The starting design is a 122-residue nanobody (VHH) that lies against the loops and helices of a CPCC family cysteine-rich protein from Enterobacterales. The outcome of each substitution is deduced from how a computer model rates the interface, so structures and outcomes alike are computed, not measured.

Target: MVIFFYIILKVILWVSNPKMVHQERCLNQLTRWTTGMINNLYPCPCCGKLVFESLGEHDICRNCNWEDDPFQYKNPDRKGGANRMSLNEAREAYQQDKAVI

Starting design: QVQLVESGGGLVQPGGSLRLSCAASGFTSGSDESGWYRQAPGKQRELVARFYSGSFSFYADSVKGRFTISGDNAKNTVYLQMNSLKPEDTAVYYCNADQVYDDDGFEINYYWGQGTQVTVSS

The predicted pose of the binder on its target:
Amino acid sequence: MVIFFYIILKVILWVSNPKMVHQERCLNQLTRWTTGMINNLYPCPCCGKLVFESLGEHDICRNCNWEDDPFQYKNPDRKGGANRMSLNEAREAYQQDKAVI
Amino acid sequence: QVQLVESGGGLVQPGGSLRLSCAASGFTSGSDESGWYRQAPGKQRELVARFYSGSFSFYADSVKGRFTISGDNAKNTVYLQMNSLKPEDTAVYYCNADQVYDDDGFEINYYWGQGTQVTVSS
């Protein structure tokens, strides 16, 4: 029902007001997911590898072990989230071939 | 409408250099993260370099010391300087950038360009 509502609303707003940023943004995301299957993965915020099917879901990167904590993404210098390191500390540790914790 | 356009690709001999540009348009605010990826025929798209505005950049092991990523936030443009090019660097190069829409959480979208071909031919 939510997807059906968005599709109907997006069509109406697209015809009536193409400058509606939020509705256009939802359509753009759906288009990218459906037209670029190999490119629908998102970069890990720590290592940049294309590993996540969605962001901010606390999924753990299989390449570098970073847990995708939305608090630490928004606050890249903050320790004490799902990861002991801050995001910027983890980025630096990864670059130096050190463990990400 | 958000759009990323790569340019600067071409044919070059081994040991040569190229500079790629990625011009961004349609962004409502500046990008915080951007990068370059590449895809050779029959292979998965792979990381080349990432740039975090104001902080640092890092590179795939295969390009360290040869490639340099940089950005110009005033021009909404990201660059990749590629030196000492090798035949194994032959690929379509794609730029990637994020758009953050608000402060609530993950209203973040990543955008891709259509790519620019780099061919290193011996």

Numbering runs sequentially along each chain, not by an antibody scheme. The binder's framework rests on target Gly48 and Leu50. Its CDR1 residue Glu33 forms a salt bridge with target Arg91, while CDR2 meets target Pro45, Gly48, Arg91, Tyr94 and Gln95. CDR3 spreads around target Tyr73. Each trial modifies the best design so far, called the parent.

## Trial 1: position 50

Binder Arg50, in CDR2, rests against target Gly48. What happens when Arg50 to Asp reverses its charge?

Prediction: The substitution is computed to be unfavorable, and the parent stays. The complex can no longer be modelled with confidence, so lost length and reversed charge cannot be told apart as causes.

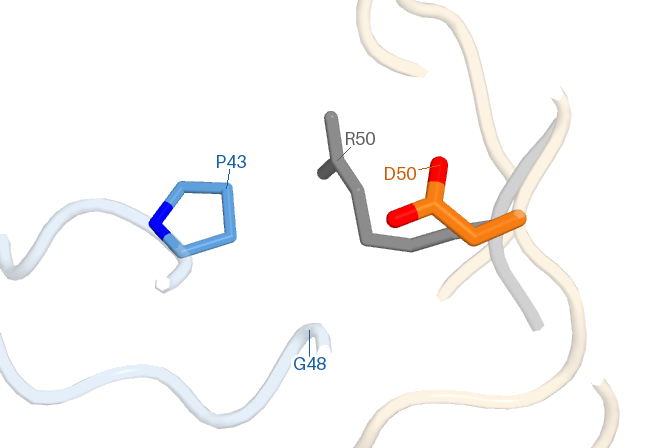
Arg50 to Asp near target Pro43 and Gly48, with the old side chain gray, the new one orange and target residues blue. In every panel, a dashed line is a polar contact in that particular model; a bond that most other predictions lack is treated as absent in the text.

## Trial 2: position 101

Binder Tyr101, in CDR3, has no consistent contact with the target. Does Tyr101 to Glu matter?

Prediction: Predicted affinity is essentially unchanged, and Tyr stays. Glu101 hydrogen-bonds to target Lys74 through its backbone, and binder Val100 and Phe106 gain contacts, without evident benefit.

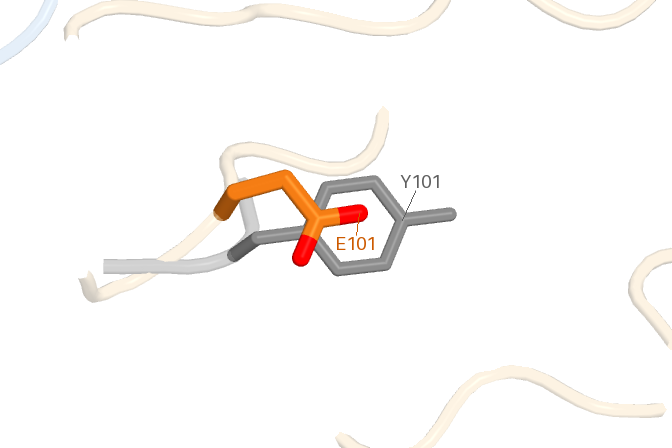
Tyr101 to Glu, with the old binder overlaid on the new pose and no target residue close enough to draw.

## Trial 3: position 106

Binder Phe106, in CDR3, lies against target Gly56, Pro70 and Tyr73. What does the added hydroxyl of Phe106 to Tyr do?

Prediction: The variant comes out level and is not kept. Tyr106 retains only Pro70, suggesting that the other contacts contribute little.

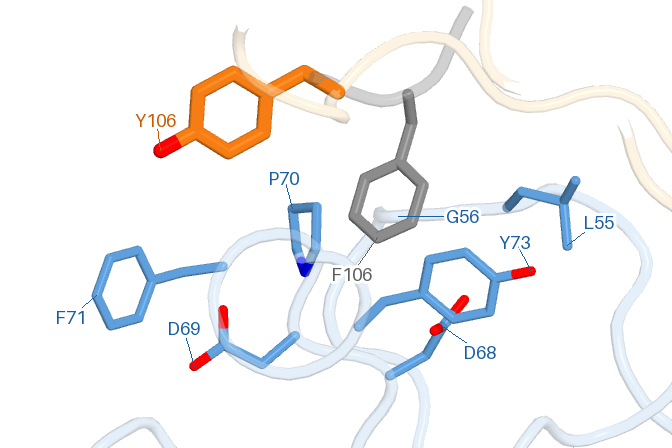
Phe106 to Tyr among target residues including Gly56, Pro70 and Tyr73.

## Trial 4: position 104

Binder Asp104, in CDR3, grazes target Lys74. How does the longer acid of Asp104 to Glu fare?

Prediction: There is no appreciable change, so Asp remains. Glu104 brushes target His22, while binder Asp103 trades its backbone hydrogen bond to target Lys74 for a salt bridge with target Arg25. The loop tip seems to have comparable alternative positions.

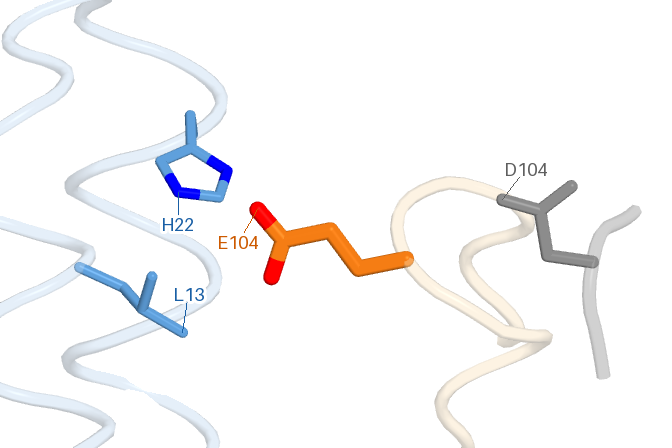
Asp104 to Glu near target Leu13 and His22, with the old binder overlaid on the new pose.

## Trial 5: position 52

Binder Tyr52, in CDR2, hydrogen-bonds to the backbone of target Pro45 and leans on target Arg91. What follows when Tyr52 to Phe removes its hydroxyl?

Prediction: Predicted affinity increases, and this becomes the parent. Phe52 nestles against target Pro45, Cys47 and Arg91, and binder Arg50 now reaches target Pro43. Proline and cysteine offer a largely nonpolar surface, which probably suits a plain ring better than a hydroxyl that must shed water to bind.

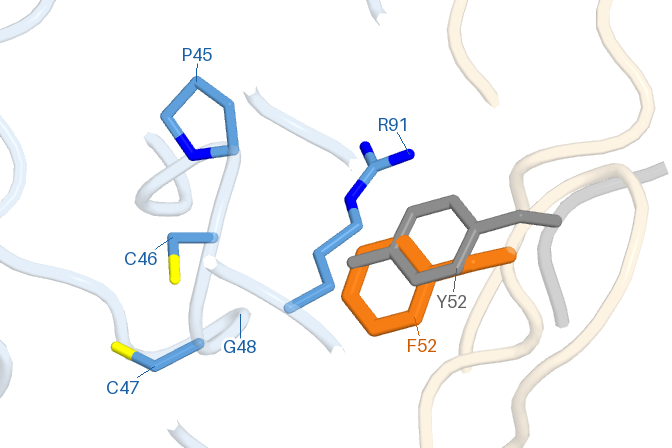
Tyr52 to Phe beside target Pro45, Cys46, Cys47, Gly48 and Arg91.

## Trial 6: positions 52 and 100

Binder Phe52 touches target Pro45, Cys47 and Arg91, and Val100, in CDR3, touches target Tyr73 and Lys74. What comes of pairing Phe52 to Tyr with Val100 to Asp?

Prediction: The pair comes out behind and is dropped. Tyr52 hydrogen-bonds to the backbone of target Cys46. Asp100 forms a salt bridge with Lys74, but binder Asp102 loses its own, so one bridge merely replaces another. Trial 5 makes the restored hydroxyl a likely cause, though Asp100's share is unknown.

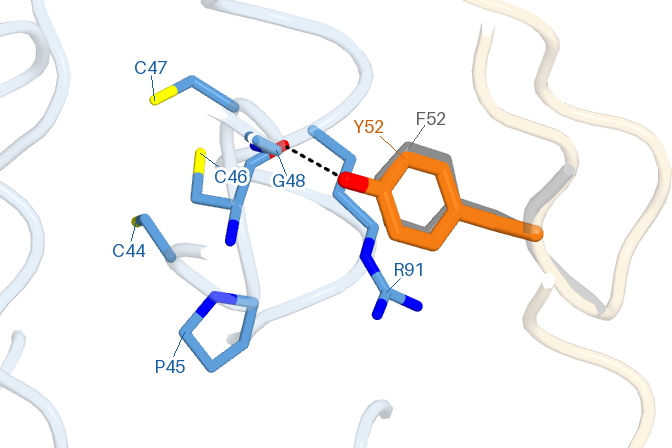
Phe52 to Tyr beside target Cys44 through Gly48 and Arg91.

## Trial 7: position 52

The ring of binder Phe52 lies between target Pro45, Cys47 and Arg91. What if Phe52 to Gly removes it?

Prediction: The variant is predicted to bind more weakly, and Phe stays. Gly52 makes no lasting contact, binder Arg50 leaves target Pro43, and binder Phe58 leaves target Tyr94. The ring probably both fills space and steadies CDR2.

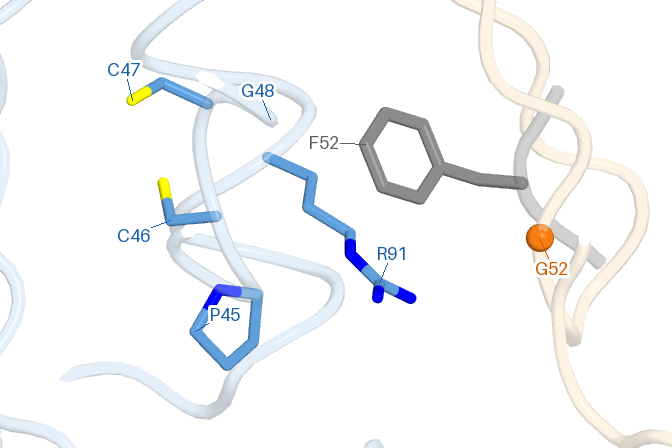
Phe52 to Gly beside target Pro45, Cys47 and Arg91.

## Trial 8: positions 52 and 100

Binder Phe52 still meets target Pro45, Cys47 and Arg91, and Val100 meets target Tyr73 and Lys74. How does Phe52 to Tyr fare with Val100 to Met?

Prediction: The combination is computed to be unfavorable and is set aside. Met100 keeps valine's partners, while Tyr52 hydrogen-bonds to the Pro45 backbone and binder Arg50 shifts from target Pro43 to Gly48. This again fits a preference for Phe52, although Met100 is not tested alone.

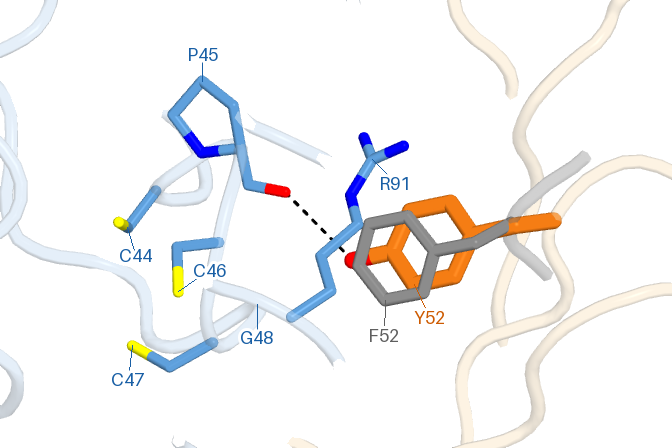
Phe52 to Tyr near target Pro45, Cys46, Gly48 and Arg91.

## Trial 9: position 106

In the current parent, binder Phe106 rests on target Lys74. What does Phe106 to Tyr do in this setting?

Prediction: It is computed to be neutral, and Phe stays. Tyr106 only skims target Pro70, and binder Asp102 loses its salt bridge to Lys74, apparently at little cost.

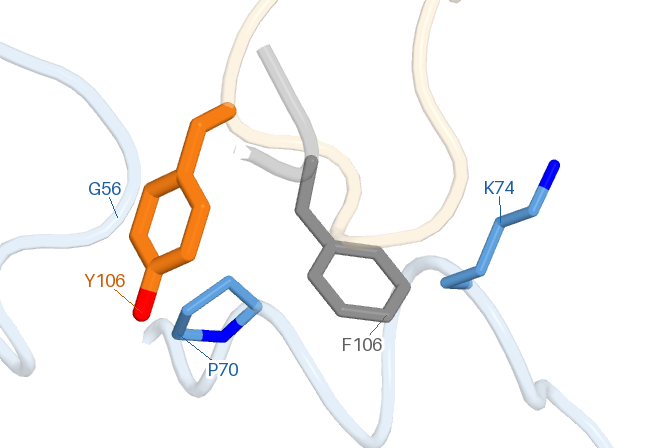
Phe106 to Tyr near target Gly56, Pro70 and Lys74.

## Trial 10: position 110

Binder Tyr110, in CDR3, covers target Tyr42, Pro43 and Leu55. What is the effect of the smaller, polar side chain in Tyr110 to Asn?

Prediction: Predicted affinity holds steady, and the parent is retained. Asn110 touches only Tyr42, while binder Asp103 regains its backbone hydrogen bond to target Lys74. The ring's wider coverage appears dispensable.

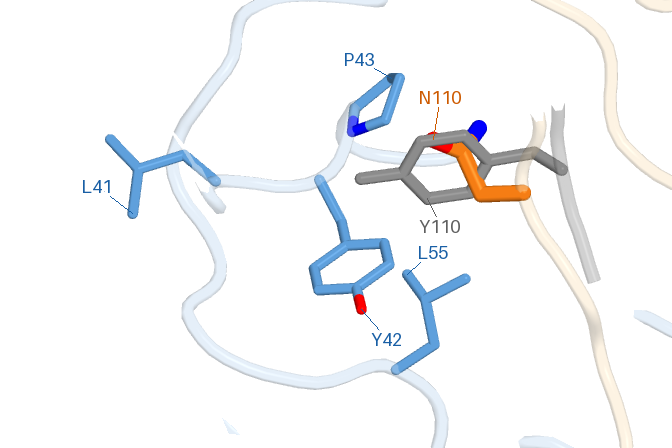
Tyr110 to Asn beside target Leu41, Tyr42, Pro43 and Leu55.

## Trial 11: position 50

Binder Arg50 now lies against target Pro43. How does the nonpolar replacement Arg50 to Leu compare?

Prediction: Predicted affinity decreases, so Arg stays. Leu50 contacts target Cys47 and Gly48 instead, and binder Phe58 loses Cys47. A new salt bridge from binder Asp32 to target Arg91 does not compensate. Since Asp also falls behind here, arginine's reach or positive charge may be what counts.

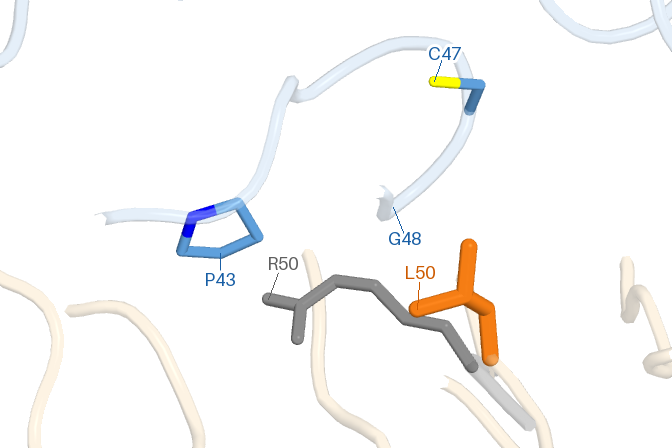
Arg50 to Leu near target Pro43, Cys47 and Gly48.

## Trial 12: position 106

Binder Phe106 sits against the positively charged target Lys74. What happens with an acid there, Phe106 to Glu?

Prediction: The variant comes out even and is not adopted. Glu106 finds no stable partner, and binder Val100 loses target Tyr73. Together with the Tyr variants, this suggests a permissive position.

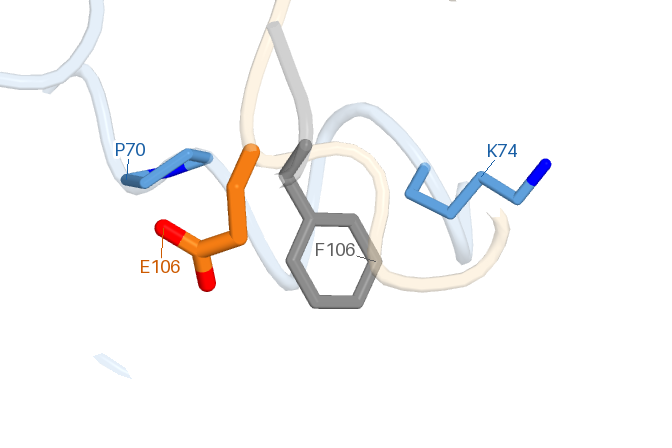
Phe106 to Glu near target Pro70 and Lys74.

## Trial 13: position 110

Binder Tyr110 spans target Tyr42, Pro43 and Leu55. What does the smaller ring of Tyr110 to His bring?

Prediction: The computed result is about the same, and Tyr remains. Like Asn, His110 keeps only Tyr42. Binder Asp98 also loses its hydrogen bond to target Tyr73, hinting that this bond is worth little.

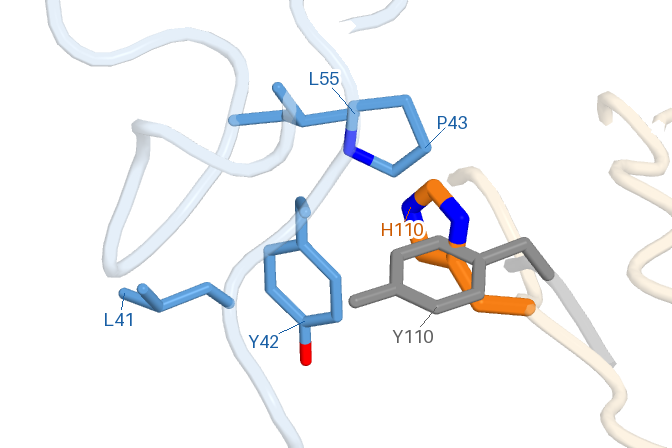
Tyr110 to His beside target Leu41, Tyr42, Pro43 and Leu55.

## Trial 14: positions 57 and 58

In CDR2, binder Ser57 makes glancing contact with target Gln95, and Phe58 touches target Cys47 and Tyr94. What do Ser57 to Thr and Phe58 to Ile do together?

Prediction: The design is predicted to bind more tightly, and both substitutions carry forward. The Thr57 backbone hydrogen-bonds to Gln95, Ile58 sits against Tyr94 and Gln95, and binder Phe56 gains target Asn88. Binder Val100 and Asp102 let go of target Lys74. The two beta-branched residues may hold this strand more snugly against the target helix, but neither can be credited alone.

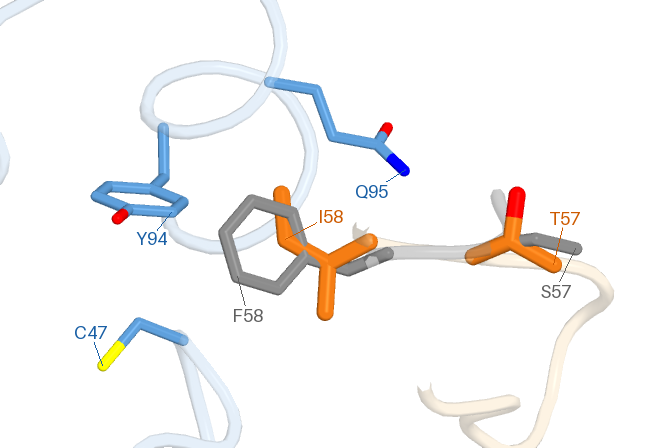
Ser57 to Thr and Phe58 to Ile beside target Cys47, Tyr94 and Gln95.

## Trial 15: position 110

Binder Tyr110 still contacts target Tyr42, Pro43 and Leu55. Does removing its hydroxyl, Tyr110 to Phe, make a difference?

Prediction: Predicted affinity scarcely moves, and Tyr stays. Phe110 keeps the same partners, so the hydroxyl seems neither to help nor to hinder.

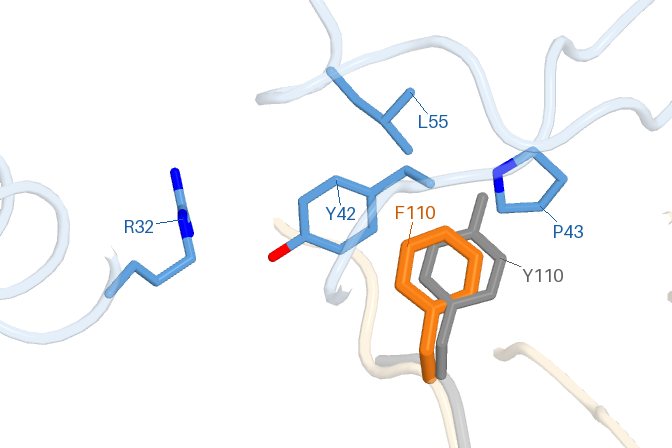
Tyr110 to Phe near target Arg32, Tyr42, Pro43 and Leu55.

## Trial 16: position 111

Binder Tyr111, in CDR3, just reaches target Asn28. What about Tyr111 to Phe?

Prediction: The substitution is computed to be neutral and is not kept. Phe111 has no regular target contact, consistent with a position on the fringe of the interface.

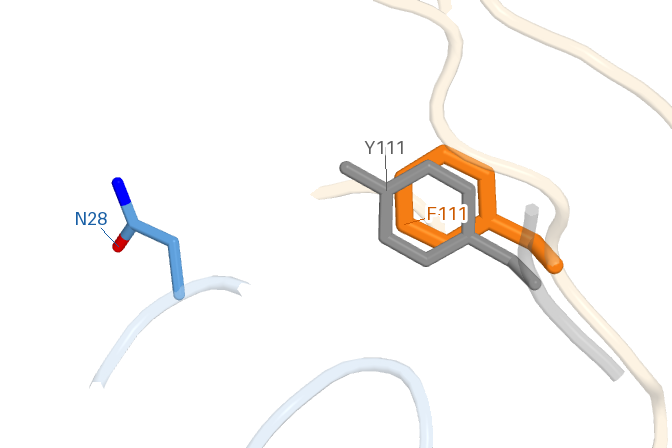
Tyr111 to Phe near target Asn28.

## Trial 17: position 98

Binder Asp98, in CDR3, now only brushes target Tyr73. What happens when Asp98 to Leu removes its charge?

Prediction: The variant comes out ahead and becomes the parent. Leu98 lightly touches target Pro43, Leu55 and Tyr73. Binder Glu33 gains contact with Tyr73 as binder Ile108 loses it, and binder Tyr110 leaves Leu55 and hydrogen-bonds to the backbone of target Leu41. With such light contacts, the gain may come mainly from taking a charge out of nonpolar surroundings.

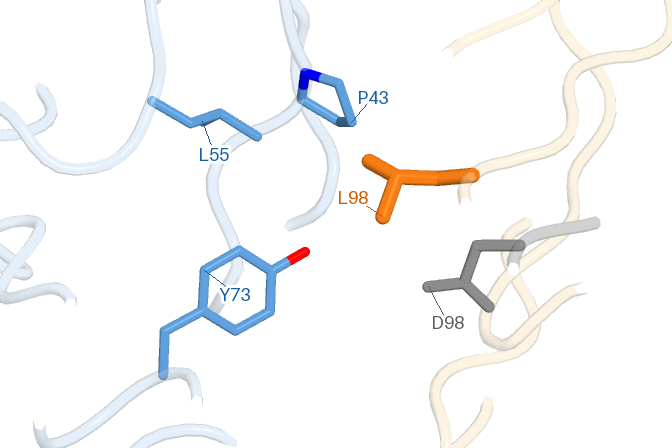
Asp98 to Leu near target Pro43, Leu55 and Tyr73.

## Trial 18: position 99

Neighboring binder Gln99 has no persistent target contact. How does Gln99 to Leu fare?

Prediction: Predicted affinity decreases, and Gln stays. Leu99 does not engage the target either, and binder Asp103 loses its backbone hydrogen bond to target Lys74. That bond comes and goes without consequence in other trials, so the contacts do not explain the decline.

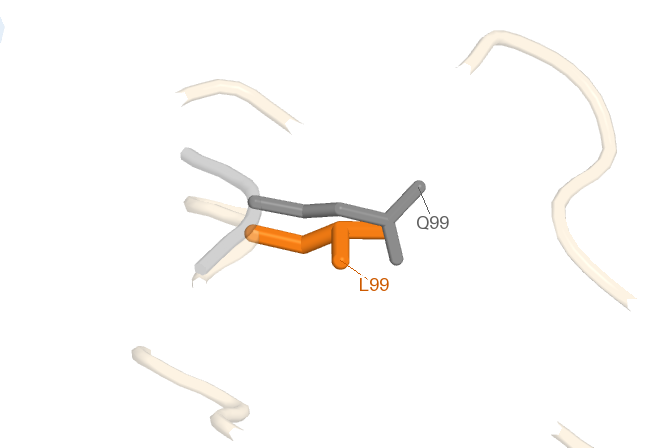
Gln99 to Leu, with the old binder overlaid on the new pose and no target residue close enough to draw.

## Trial 19: position 50

Binder Arg50 reaches target Pro43. What follows when Arg50 to Gly removes the side chain?

Prediction: The variant is predicted to bind far more weakly and is discarded. Gly50 has no dependable contact, and its neighbors lose partners too: binder Leu47 leaves target Lys49, Phe52 leaves target Pro45, and Phe56 leaves target Asn88. The long arginine probably supports this whole patch, a role that neither Asp nor Leu fills as well.

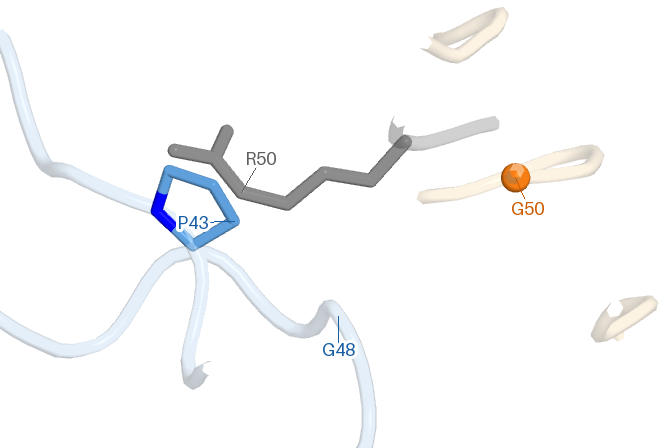
Arg50 to Gly near target Pro43 and Gly48.

## What the target wants

The best design overall is that of trial 17, carrying Tyr52 to Phe, Ser57 to Thr, Phe58 to Ile and Asp98 to Leu. It comes out far ahead of the start in the prediction, with a confidently modelled interface.

Final design: QVQLVESGGGLVQPGGSLRLSCAASGFTSGSDESGWYRQAPGKQRELVARFFSGSFTIYADSVKGRFTISGDNAKNTVYLQMNSLKPEDTAVYYCNALQVYDDDGFEINYYWGQGTQVTVSS

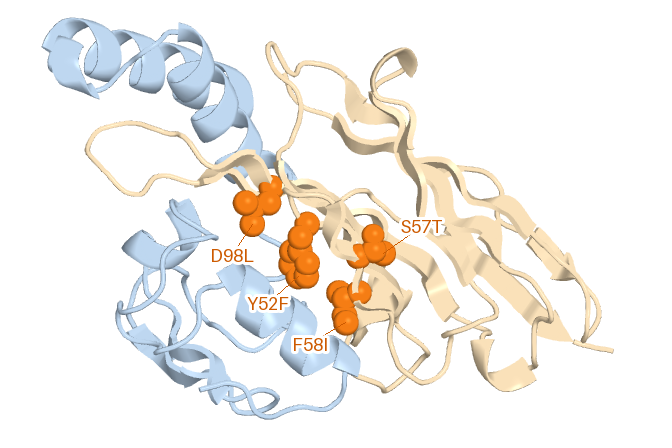
The final complex, with the target pale blue, the binder pale orange and side chains that differ from the start as orange spheres.

The predictions favor a binder anchored through CDR2. They call for the long, positively charged Arg50 against target Pro43, and a plain aromatic ring at binder position 52 between the target's cysteine-rich loop and Arg91. Binder Thr57 and Ile58 are favored as a pair against target Tyr94 and Gln95. In CDR3, nonpolar Leu98 is preferred to an acid beside target Pro43, Leu55 and Tyr73.

The binder's Glu33 salt bridge to target Arg91 and its framework contacts with target Gly48 and Leu50 are present in both the starting and final designs, though never tested directly. Binder positions 101, 104, 106, 110 and 111 tolerate the substitutions tried, even where contacts are lost.

The predictions argue against Asp, Leu and especially Gly at binder position 50, Tyr or Gly at 52, and Leu at 99. They favor matching the target's nonpolar surfaces with well-fitting side chains over simply adding hydrogen bonds or salt bridges.